# Antibody mutations against the PrcB C-terminal domain-containing protein of Calderihabitans maritimus

Target sequence (residues unprefixed below): MGQVLVGLEKLPAPQAANWVESLHRSAGVFQKKFGGYRVLLIAAGEKPTGGYDVKVEQVSLQEGKKWVVQVVFTEPKPGQMVTQAITYPYEVVAIPDDGHPIEVHKVEGKILEKLRIQEAE

Starting Fv (heavy chain H:, light chain L:, each numbered sequentially): VH: EVKLEESGGGLVQPGGSMKLSCATSGFTFSDYWMDWVRQSPEKGLEWVAEIRNKVYNYATYYAESVKGRFTISRDDSKRRVYLQMNTLRAEDTGIYYCTGQDIDIQGFDYWGQGTLVTVSA VL: DVVMTQTPLSLPVSLGNQASISCRSSQSVQKSSGKSYYHWYLQKPGQSPKLLIYKVSNRASGVPDRFSGSGSGTDFTLKISRVEAEDLGVYFCSQLRTDEVTFGSGTKLEIK

In silico complex, binder last:
């Protein structure tokens, strides 16, 4: 109880996986509660090829006050061989529903951006 | 009232070493990224080094001109930042400011009054 | 290496008049979700720099609304709608990049 879970296959309930499946093609950061968890969907939206990814680098409870989810969005390198199919990169995180607020930080070297979390139906 | 007070500057010969210190108060030090920025008549303002807070594993970044010679560190319990400068060169001469960054801004929100470092034979 | 070019280097202005300071980056602003990490600082005589405008157009706490920032791409502008004596000093632009921070050369605002 109270462990952070990363990845679709690790979600605490089938209903969470169904929710992700219904929403992951939309770009954004979305949150919904499932059991004792807040599930975050971090979705890059439609990409023209393979080679794009969303990676959760770290999830930590800062000073016992707030959860910080650090994410990196990657793109294919110039010249990289990629599939020529439309993709929808995303990642999911389940965080205990412990009353602490959550922030999602997109990291790109020295640059950090706080992403807006949208409450989903 | 926010205060940042640098110390440890002075005259040093080329090739020498010097350690700067910055005492801080009046803000939640553990929430801030801390930087050193220097100023000279010839080069103006020049970012030198950054150390992030615990959430970011105290990650450090250095300007290319000082990599391998300078080391930034912090002591959260004492609310202090340090800059160890080795193998000093004439072009390192300047006023060194201790600065703080609010993560939401990622600009130098707080500045000390500076300490003068002179590297001269 | 990114060079931030400010114009003019010196700007004499009469009290109450508008002042405009330009900053140009030699390379495109690196993007994170379309935002520009571009700031303005004021260094008054005998003082350390002070944050004035962050992320292109946001005024820092306590900064009067006569200060405004704008720009995109490689070209950014700071405007002071009605210059006051307290506005004397050197204005610096800066750019946050993935591996460094770069400052402009400075623009000295002089009251005439």
């Amino acid at each position: 109880m109270g462990q952070v879970l990363v990845g679709l296959e690790k979600l605490p309930a089938p209903q969470a996986a169904n929710w992700v499946e219904s929403l992951h093609r939309s770009a954004g950061v979305f949150q919904k509660k499932f059991g004792g968890y807040r599930v975050l969907l971090i979705a890059a939206g439609e990409k023209p090829t393979g080679g794009y990814d969303v990676k959760v680098e770290q999830v930590s409870l800062q000073e016992g006050k707030k959860w910080v989810v650090q994410v990196v969005f990657t793109e294919p390198k110039p010249g990289q061989m990629v599939t020529q199919a439309i993709t929808y990169p995303y990642e999911v995180v389940a965080i205990p529903d412990d009353g602490h607020p959550i922030e999602v930080h997109k990291v790109e070297g020295k640059i950090l951006e706080k992403l807006r979390i949208q409450e989903a139906e | 009232e926010v205060k940042l007070e640098e110390s440890g500057g002075g005259l040093v010969q080329p090739g020498g070493s010097m350690k700067l210190s910055c005492a801080t108060s009046g803000f939640t030090f553990s929430d801030y990224w801390m930087d050193w920025v220097r100023q000279s008549p010839e080069k103006g303002l020049e970012w030198v080094a950054e150390i992030r807070n615990k959430v970011y594993n105290y990650a450090t970044y250095y300007a290319e001109s000082v990599k391998g010679r300078f080391t930034i560190s912090r002591d959260d319990s004492k609310r202090r930042v340090y800059l160890q400068m080795n193998t000093l060169r004439a072009e390192d001469t300047g006023i060194y400011y201790c600065t703080g960054q609010d993560i939401d801004i990622q600009g130098f929100d707080y500045w000390g009054q500076g300490t003068l470092v002179t590297v001269s034979a | 290496d990114v060079v931030m070019t400010q114009t003019p280097l010196s700007l004499p202005v009469s009290l109450g008049n508008q002042a405009s300071i330009s900053c140009r980056s030699s390379q495109s602003v690196q993007k994170s979700s379309g935002k520009s990490y571009y700031h303005w600082y004021l260094q008054k005589p005998g003082q350390s720099p002070k944050l004035l405008i962050y992320k292109v157009s946001n005024r820092a706490s306590g900064v009067p609304d006569r200060f405004s920032g704008s720009g995109s791409g490689t070209d950014f502008t700071l405007k002071i709608s009605r210059v006051e004596a307290e506005d004397l000093g050197v204005y610096f632009c800066s750019q946050l990049r993935t591996d460094e921070v770069t400052f402009g050369s400075g623009t000295k605002l002089e009251i005439k």

All structures and binding effects were predicted from modelled interfaces, not measured.

## 1. Candidate L:Val29Asn, L:Thr98Pro

The L:Val29Asn, L:Thr98Pro mutant was predicted to bind the target more avidly than the starting design. In CDR-L3, L:Pro98 kept threonine's contact with target Glu108 and its backbone hydrogen bond to Lys110, and also reached Ile111. In CDR-L1, L:Asn29 grazed Ile111, where valine had made no steady contact. Elsewhere, H:Asp104 stopped packing against Lys114. The rigid, nonpolar proline ring may have suited the target's Glu108–Ile111 turn, but neither mutation was tested alone. Both were carried forward as the new parent.

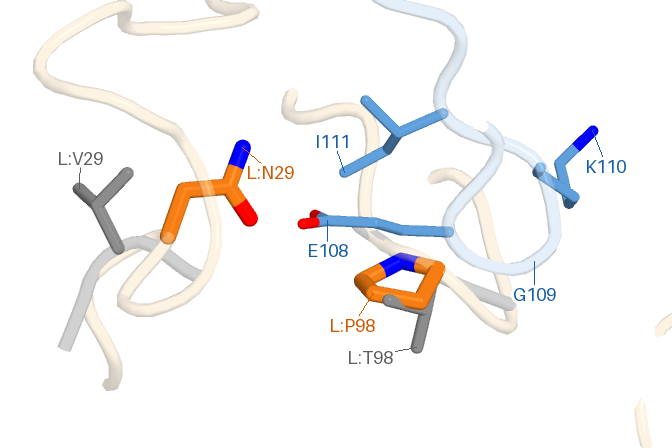
L:Thr98Pro and L:Val29Asn beside target Glu108 to Ile111, with old side chains gray, new ones orange and target residues blue. Throughout, dashed lines are the polar contacts of just the one model drawn; some don't hold up in repeat predictions, and the text doesn't count them.

## 2. Candidate H:Val55Leu

H:Val55Leu made no appreciable difference to predicted complex formation. Like valine, leucine at this CDR-H2 position lay against target Gln62 and hydrogen-bonded to Gln70 through its backbone. It added contact with Val68 and a backbone hydrogen bond to Gln58. This face of the target's strands apparently accommodated either aliphatic side chain, and the parent was retained.

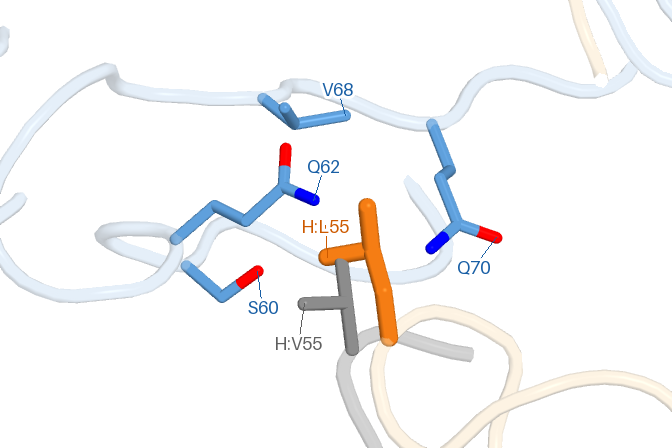
H:Val55Leu with target Ser60, Gln62, Val68 and Gln70.

## 3. Candidate H:Gln106Gly, L:Pro98Ser, L:Asp99Thr

Computing H:Gln106Gly, L:Pro98Ser and L:Asp99Thr together gave much weaker binding. In CDR-H3, H:Gln106 had rested against target Leu112 and hydrogen-bonded to its backbone, whereas glycine made no steady contact. L:Ser98 preserved the backbone bond to Lys110 but lost proline's packing with Glu108 and Ile111. L:Thr99, like aspartate, only brushed Lys110.

New contacts from H:Arg52 to the Gly109 backbone and from H:Asp104 to Lys114 did not compensate. The losses at H:106 and L:98 were both plausible causes and could not be separated. The candidate was discarded.

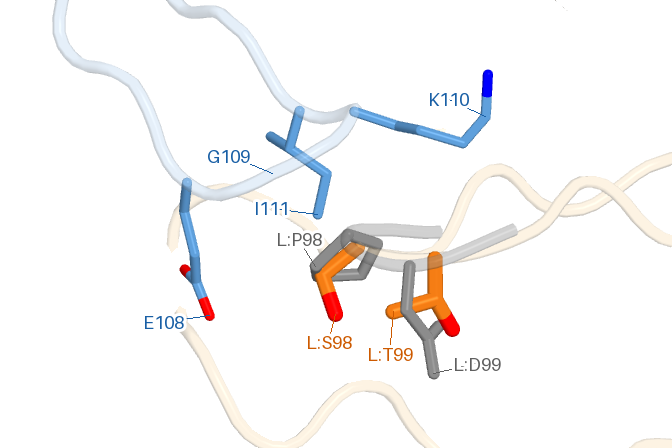
L:Pro98Ser and L:Asp99Thr with target Glu108 to Ile111.

## 4. Candidate H:Asp31Tyr, L:Ser33Glu

When H:Asp31Tyr and L:Ser33Glu were introduced, predicted binding held steady. In CDR-H1, tyrosine replaced a like-charge approach to target Glu63 with packing against it. In CDR-L1, serine's marginal contacts with Lys106 and Glu113 disappeared with glutamate. H:Tyr61 also gained a hydrogen bond to the Gly109 backbone. These changes may have been minor or may have offset each other, and the parent was kept.

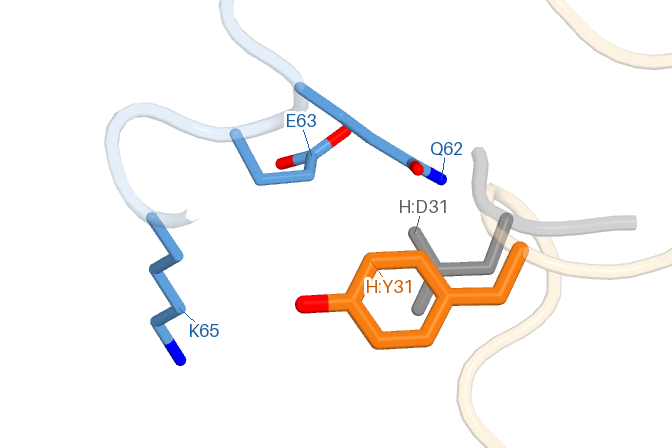
H:Asp31Tyr with target Gln62, Glu63 and Lys65.

## 5. Candidate L:Glu100Asp

The L:Glu100Asp mutant was expected to bind much as the parent did. Both acidic side chains lay in CDR-L3 at the fringe of target Lys110, so shortening this one probably cost little. H:Arg52 gained a hydrogen bond to the Gly109 backbone, without evident benefit. The mutation was not adopted.

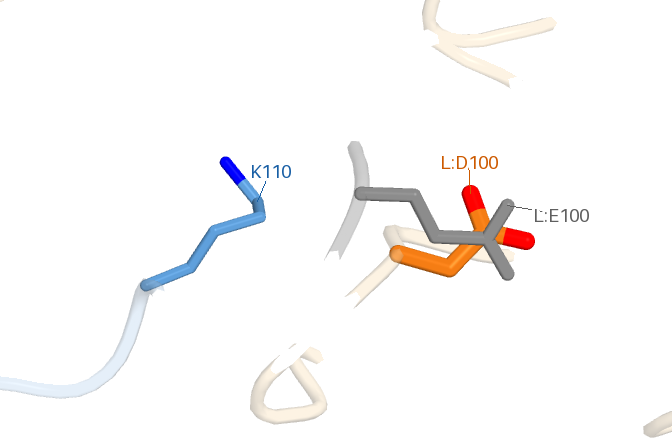
L:Glu100Asp with target Lys110.

## 6. Candidate L:Pro98Gly

The predicted consequence of L:Pro98Gly for complex formation was a large loss. Proline had contacted target Glu108 and Ile111 and formed a backbone hydrogen bond with Lys110. The glycine variant could not be placed reliably on the target, so its contacts were unknown. Glycine offers no side chain and frees the backbone, which suggested that packing, loop rigidity or both mattered here. L:Pro98 was retained.

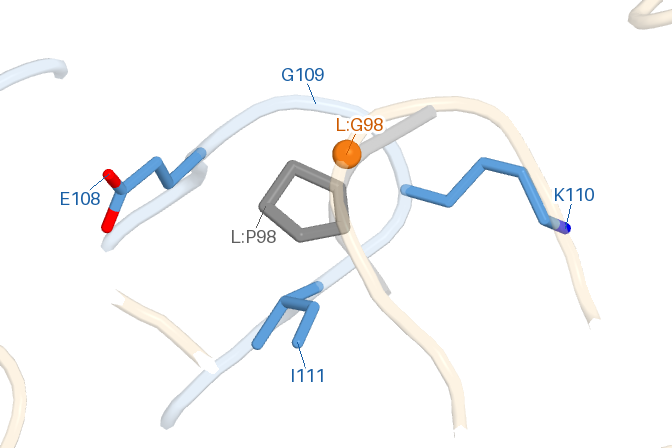
L:Pro98Gly with target Glu108 to Ile111.

## 7. Candidate H:Val55Gly, H:Tyr56Thr

The computation for H:Val55Gly with H:Tyr56Thr gave essentially unaltered binding. H:Gly55 traded valine's packing with target Gln62 and backbone bond to Gln70 for a backbone bond to Gln62. H:Tyr56 had lain against Gln70 and Leu112 and hydrogen-bonded to His105, whereas threonine only skimmed Gln70. The contacts did not explain why such losses were tolerated. The parent was unchanged.

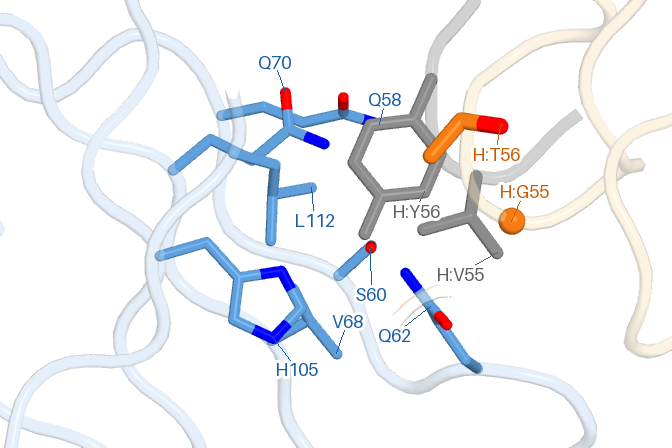
H:Val55Gly and H:Tyr56Thr with target residues including Gln62, Gln70, His105 and Leu112.

## 8. Candidate H:Trp33Phe

Introducing H:Trp33Phe tightened predicted binding. Both aromatic rings at this CDR-H1 position sat against target Leu112, a suitable nonpolar partner. H:Arg52 gained a hydrogen bond to the Gly109 backbone and lost a like-charge approach to Lys110. The smaller ring may have let the arginine settle more favorably, although the same hydrogen bond had brought no gain in candidate 5. This mutant became the parent.

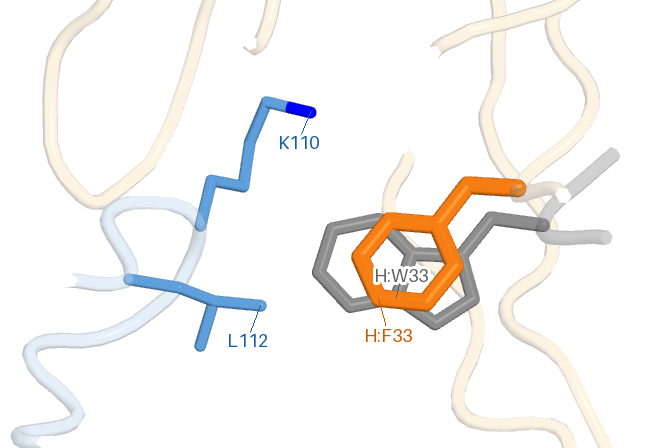
H:Trp33Phe with target Lys110 and Leu112.

## 9. Candidate L:Arg97Thr

The L:Arg97Thr mutant was predicted to bind about as well as the parent. Arginine and threonine at this CDR-L3 position both made only glancing contact with target Lys110 and Ile111, so side-chain length and charge seemed unimportant. Elsewhere, H:Asp31 lost a hydrogen bond to Gln62. The mutation was not carried forward.

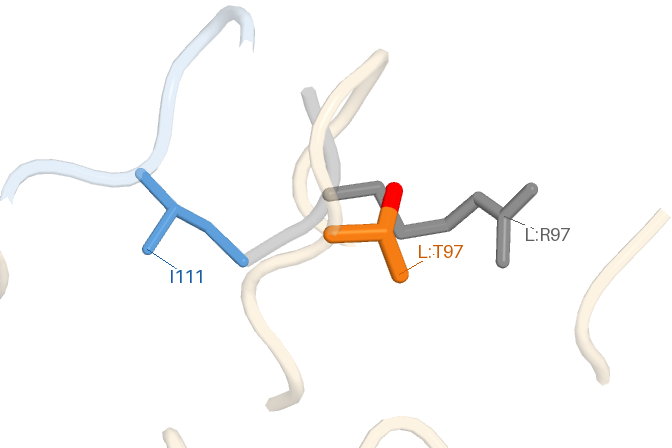
L:Arg97Thr with target Ile111.

## 10. Candidate H:Val55Leu, H:Ile105Thr, L:Lys31Arg

Together, H:Val55Leu, H:Ile105Thr and L:Lys31Arg produced a gain in predicted complex formation. H:Leu55 reproduced valine's contacts with target Gln62, Val68 and Gln70, and neither residue at H:105 in CDR-H3 engaged the target steadily. In CDR-L1, lysine had made no steady contact, but L:Arg31 met Glu108 and Ile111 and formed a salt bridge with Glu108. H:Gln106 also gained a hydrogen bond to the Lys110 backbone.

Arginine's guanidinium group complements a carboxylate well, but this candidate did not isolate its contribution. All three mutations entered the parent.

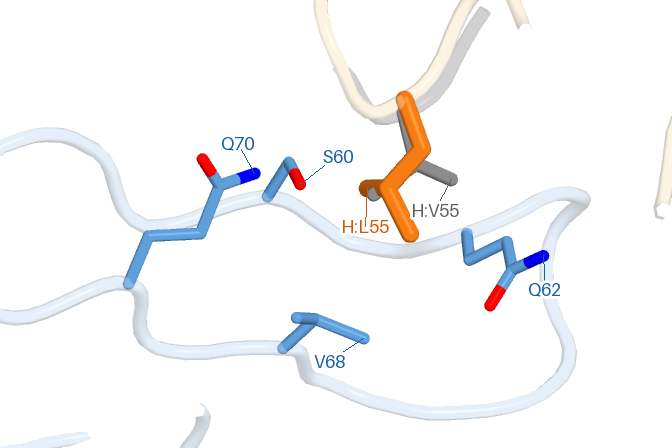
H:Val55Leu with target Ser60, Gln62, Val68 and Gln70.

## 11. Candidate H:Asp104Tyr

Tighter binding was computed for H:Asp104Tyr. Aspartate at this CDR-H3 position had formed a salt bridge with target Lys114. Tyrosine instead lay against Lys114 and Glu103 and hydrogen-bonded to Lys66 and Glu103. Its hydroxyl can both donate and accept hydrogen bonds, which probably suited this patch of mixed charge, while its ring could cover the aliphatic parts of the target's side chains. The mutation was carried forward.

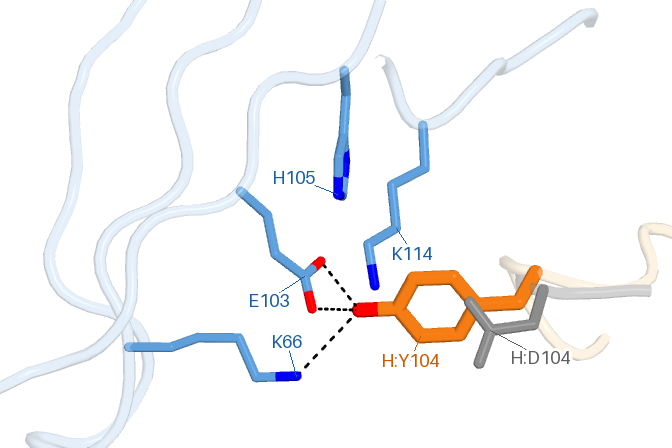
H:Asp104Tyr with target Lys66, Glu103, His105 and Lys114.

## 12. Candidate H:Tyr56Ala, L:Ser33Val, L:Leu96Ser

With H:Tyr56Ala, L:Ser33Val and L:Leu96Ser introduced, predicted binding became far looser. In the parent, H:Tyr56 had engaged target Gln70, His105 and Leu112, L:Ser33 had hydrogen-bonded to Glu113, and L:Leu96 in CDR-L3 had nestled against Lys110 and Ile111. No dependable binding arrangement emerged for the variant. Each mutation removed a hydroxyl, nonpolar bulk or both, so any could have contributed. None was kept.

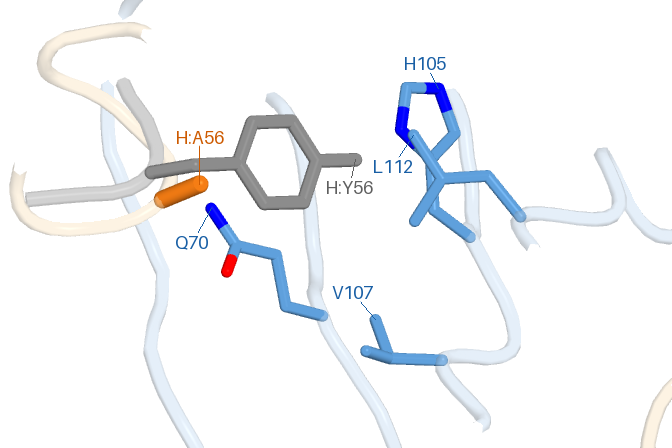
H:Tyr56Ala laid onto the parent's pose, with target Gln70, His105, Val107 and Leu112.

## 13. Candidate H:Glu50Ser

The H:Glu50Ser mutant was predicted to bind far less avidly than the parent. Glutamate in CDR-H2 had formed a salt bridge with target Lys110, and serine offered only a neutral hydrogen bond. Because the antibody surrounded this lysine with residues including the positive H:Arg52, a countercharge was probably needed. H:Glu50 was retained.

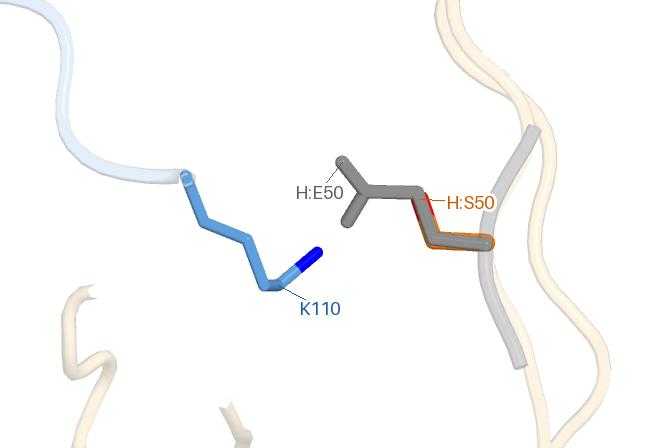
H:Glu50Ser with target Lys110.

## 14. Candidate L:Arg31Lys

The reversion L:Arg31Lys had little consequence for predicted complex formation. Arginine's salt bridge with target Glu108 and contact with Ile111 gave way to a faint contact with Glu108, and L:Ser33 lost its hydrogen bond to Glu113. These interactions therefore appeared dispensable in this parent, cautioning against crediting arginine alone for the gain in candidate 10. L:Arg31 stayed.

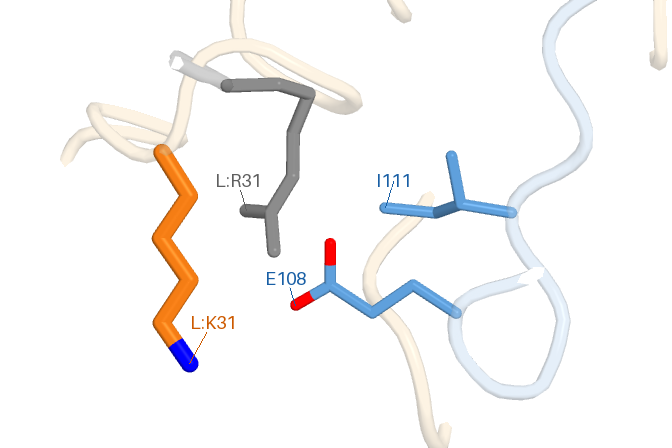
L:Arg31Lys with target Glu108 and Ile111.

## 15. Candidate H:Tyr56Ile

Much weaker binding was computed for H:Tyr56Ile. Isoleucine scarcely reached target Gln70 and Leu112 and could not replace tyrosine's hydrogen bond to His105. H:Arg52 also lost its bond to Gly109 and again approached the like-charged Lys110, while H:Tyr104 stopped packing against Glu103.

Threonine had been tolerated at H:56 alongside H:Gly55 in an earlier parent, so the importance of tyrosine probably depended on its surroundings. The mutation was rejected.

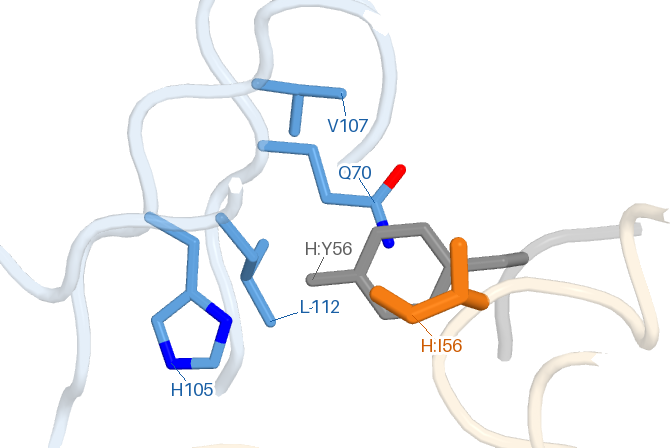
H:Tyr56Ile with target Gln70, His105, Val107 and Leu112.

## Final design

Candidate 11 was the best overall, with a confidently modelled interface and far stronger predicted binding than the starting design. It carried H:Trp33Phe, H:Val55Leu, H:Asp104Tyr, H:Ile105Thr, L:Val29Asn, L:Lys31Arg and L:Thr98Pro.

Final sequence: VH: EVKLEESGGGLVQPGGSMKLSCATSGFTFSDYFMDWVRQSPEKGLEWVAEIRNKLYNYATYYAESVKGRFTISRDDSKRRVYLQMNTLRAEDTGIYYCTGQDIYTQGFDYWGQGTLVTVSA VL: DVVMTQTPLSLPVSLGNQASISCRSSQSNQRSSGKSYYHWYLQKPGQSPKLLIYKVSNRASGVPDRFSGSGSGTDFTLKISRVEAEDLGVYFCSQLRPDEVTFGSGTKLEIK

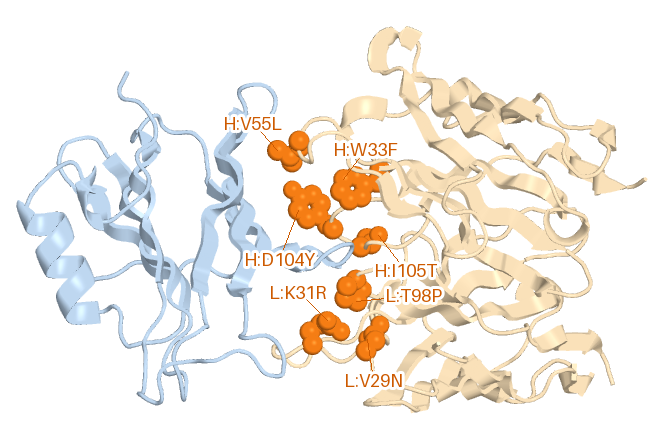
The final complex, with the target pale blue, the antibody pale orange and side chains differing from the start as orange spheres.

## What the predictions favored

The modelled interface centered on target Glu108 to Lys114. The predictions favored an acidic partner for Lys110 at H:50, proline against Glu108 and Ile111 at L:98, and phenylalanine over tryptophan against Leu112 at H:33. Tyrosine was preferred to aspartate at H:104, facing Lys66, Glu103 and Lys114, and to isoleucine at H:56, spanning Gln70, His105 and Leu112. Glutamine at H:106, which bonded to the target backbone, and nonpolar leucine at L:96 also seemed worth preserving, although neither was tested alone.

The substitutions tried at H:31, H:55, L:31, L:97 and L:100 were tolerated, and extra contacts there did not reliably improve predicted binding. The changes to avoid were removing the countercharge to Lys110, placing glycine at L:98, substituting isoleucine alone at H:56, and trimming several contacting side chains around Lys110 to Leu112 at once.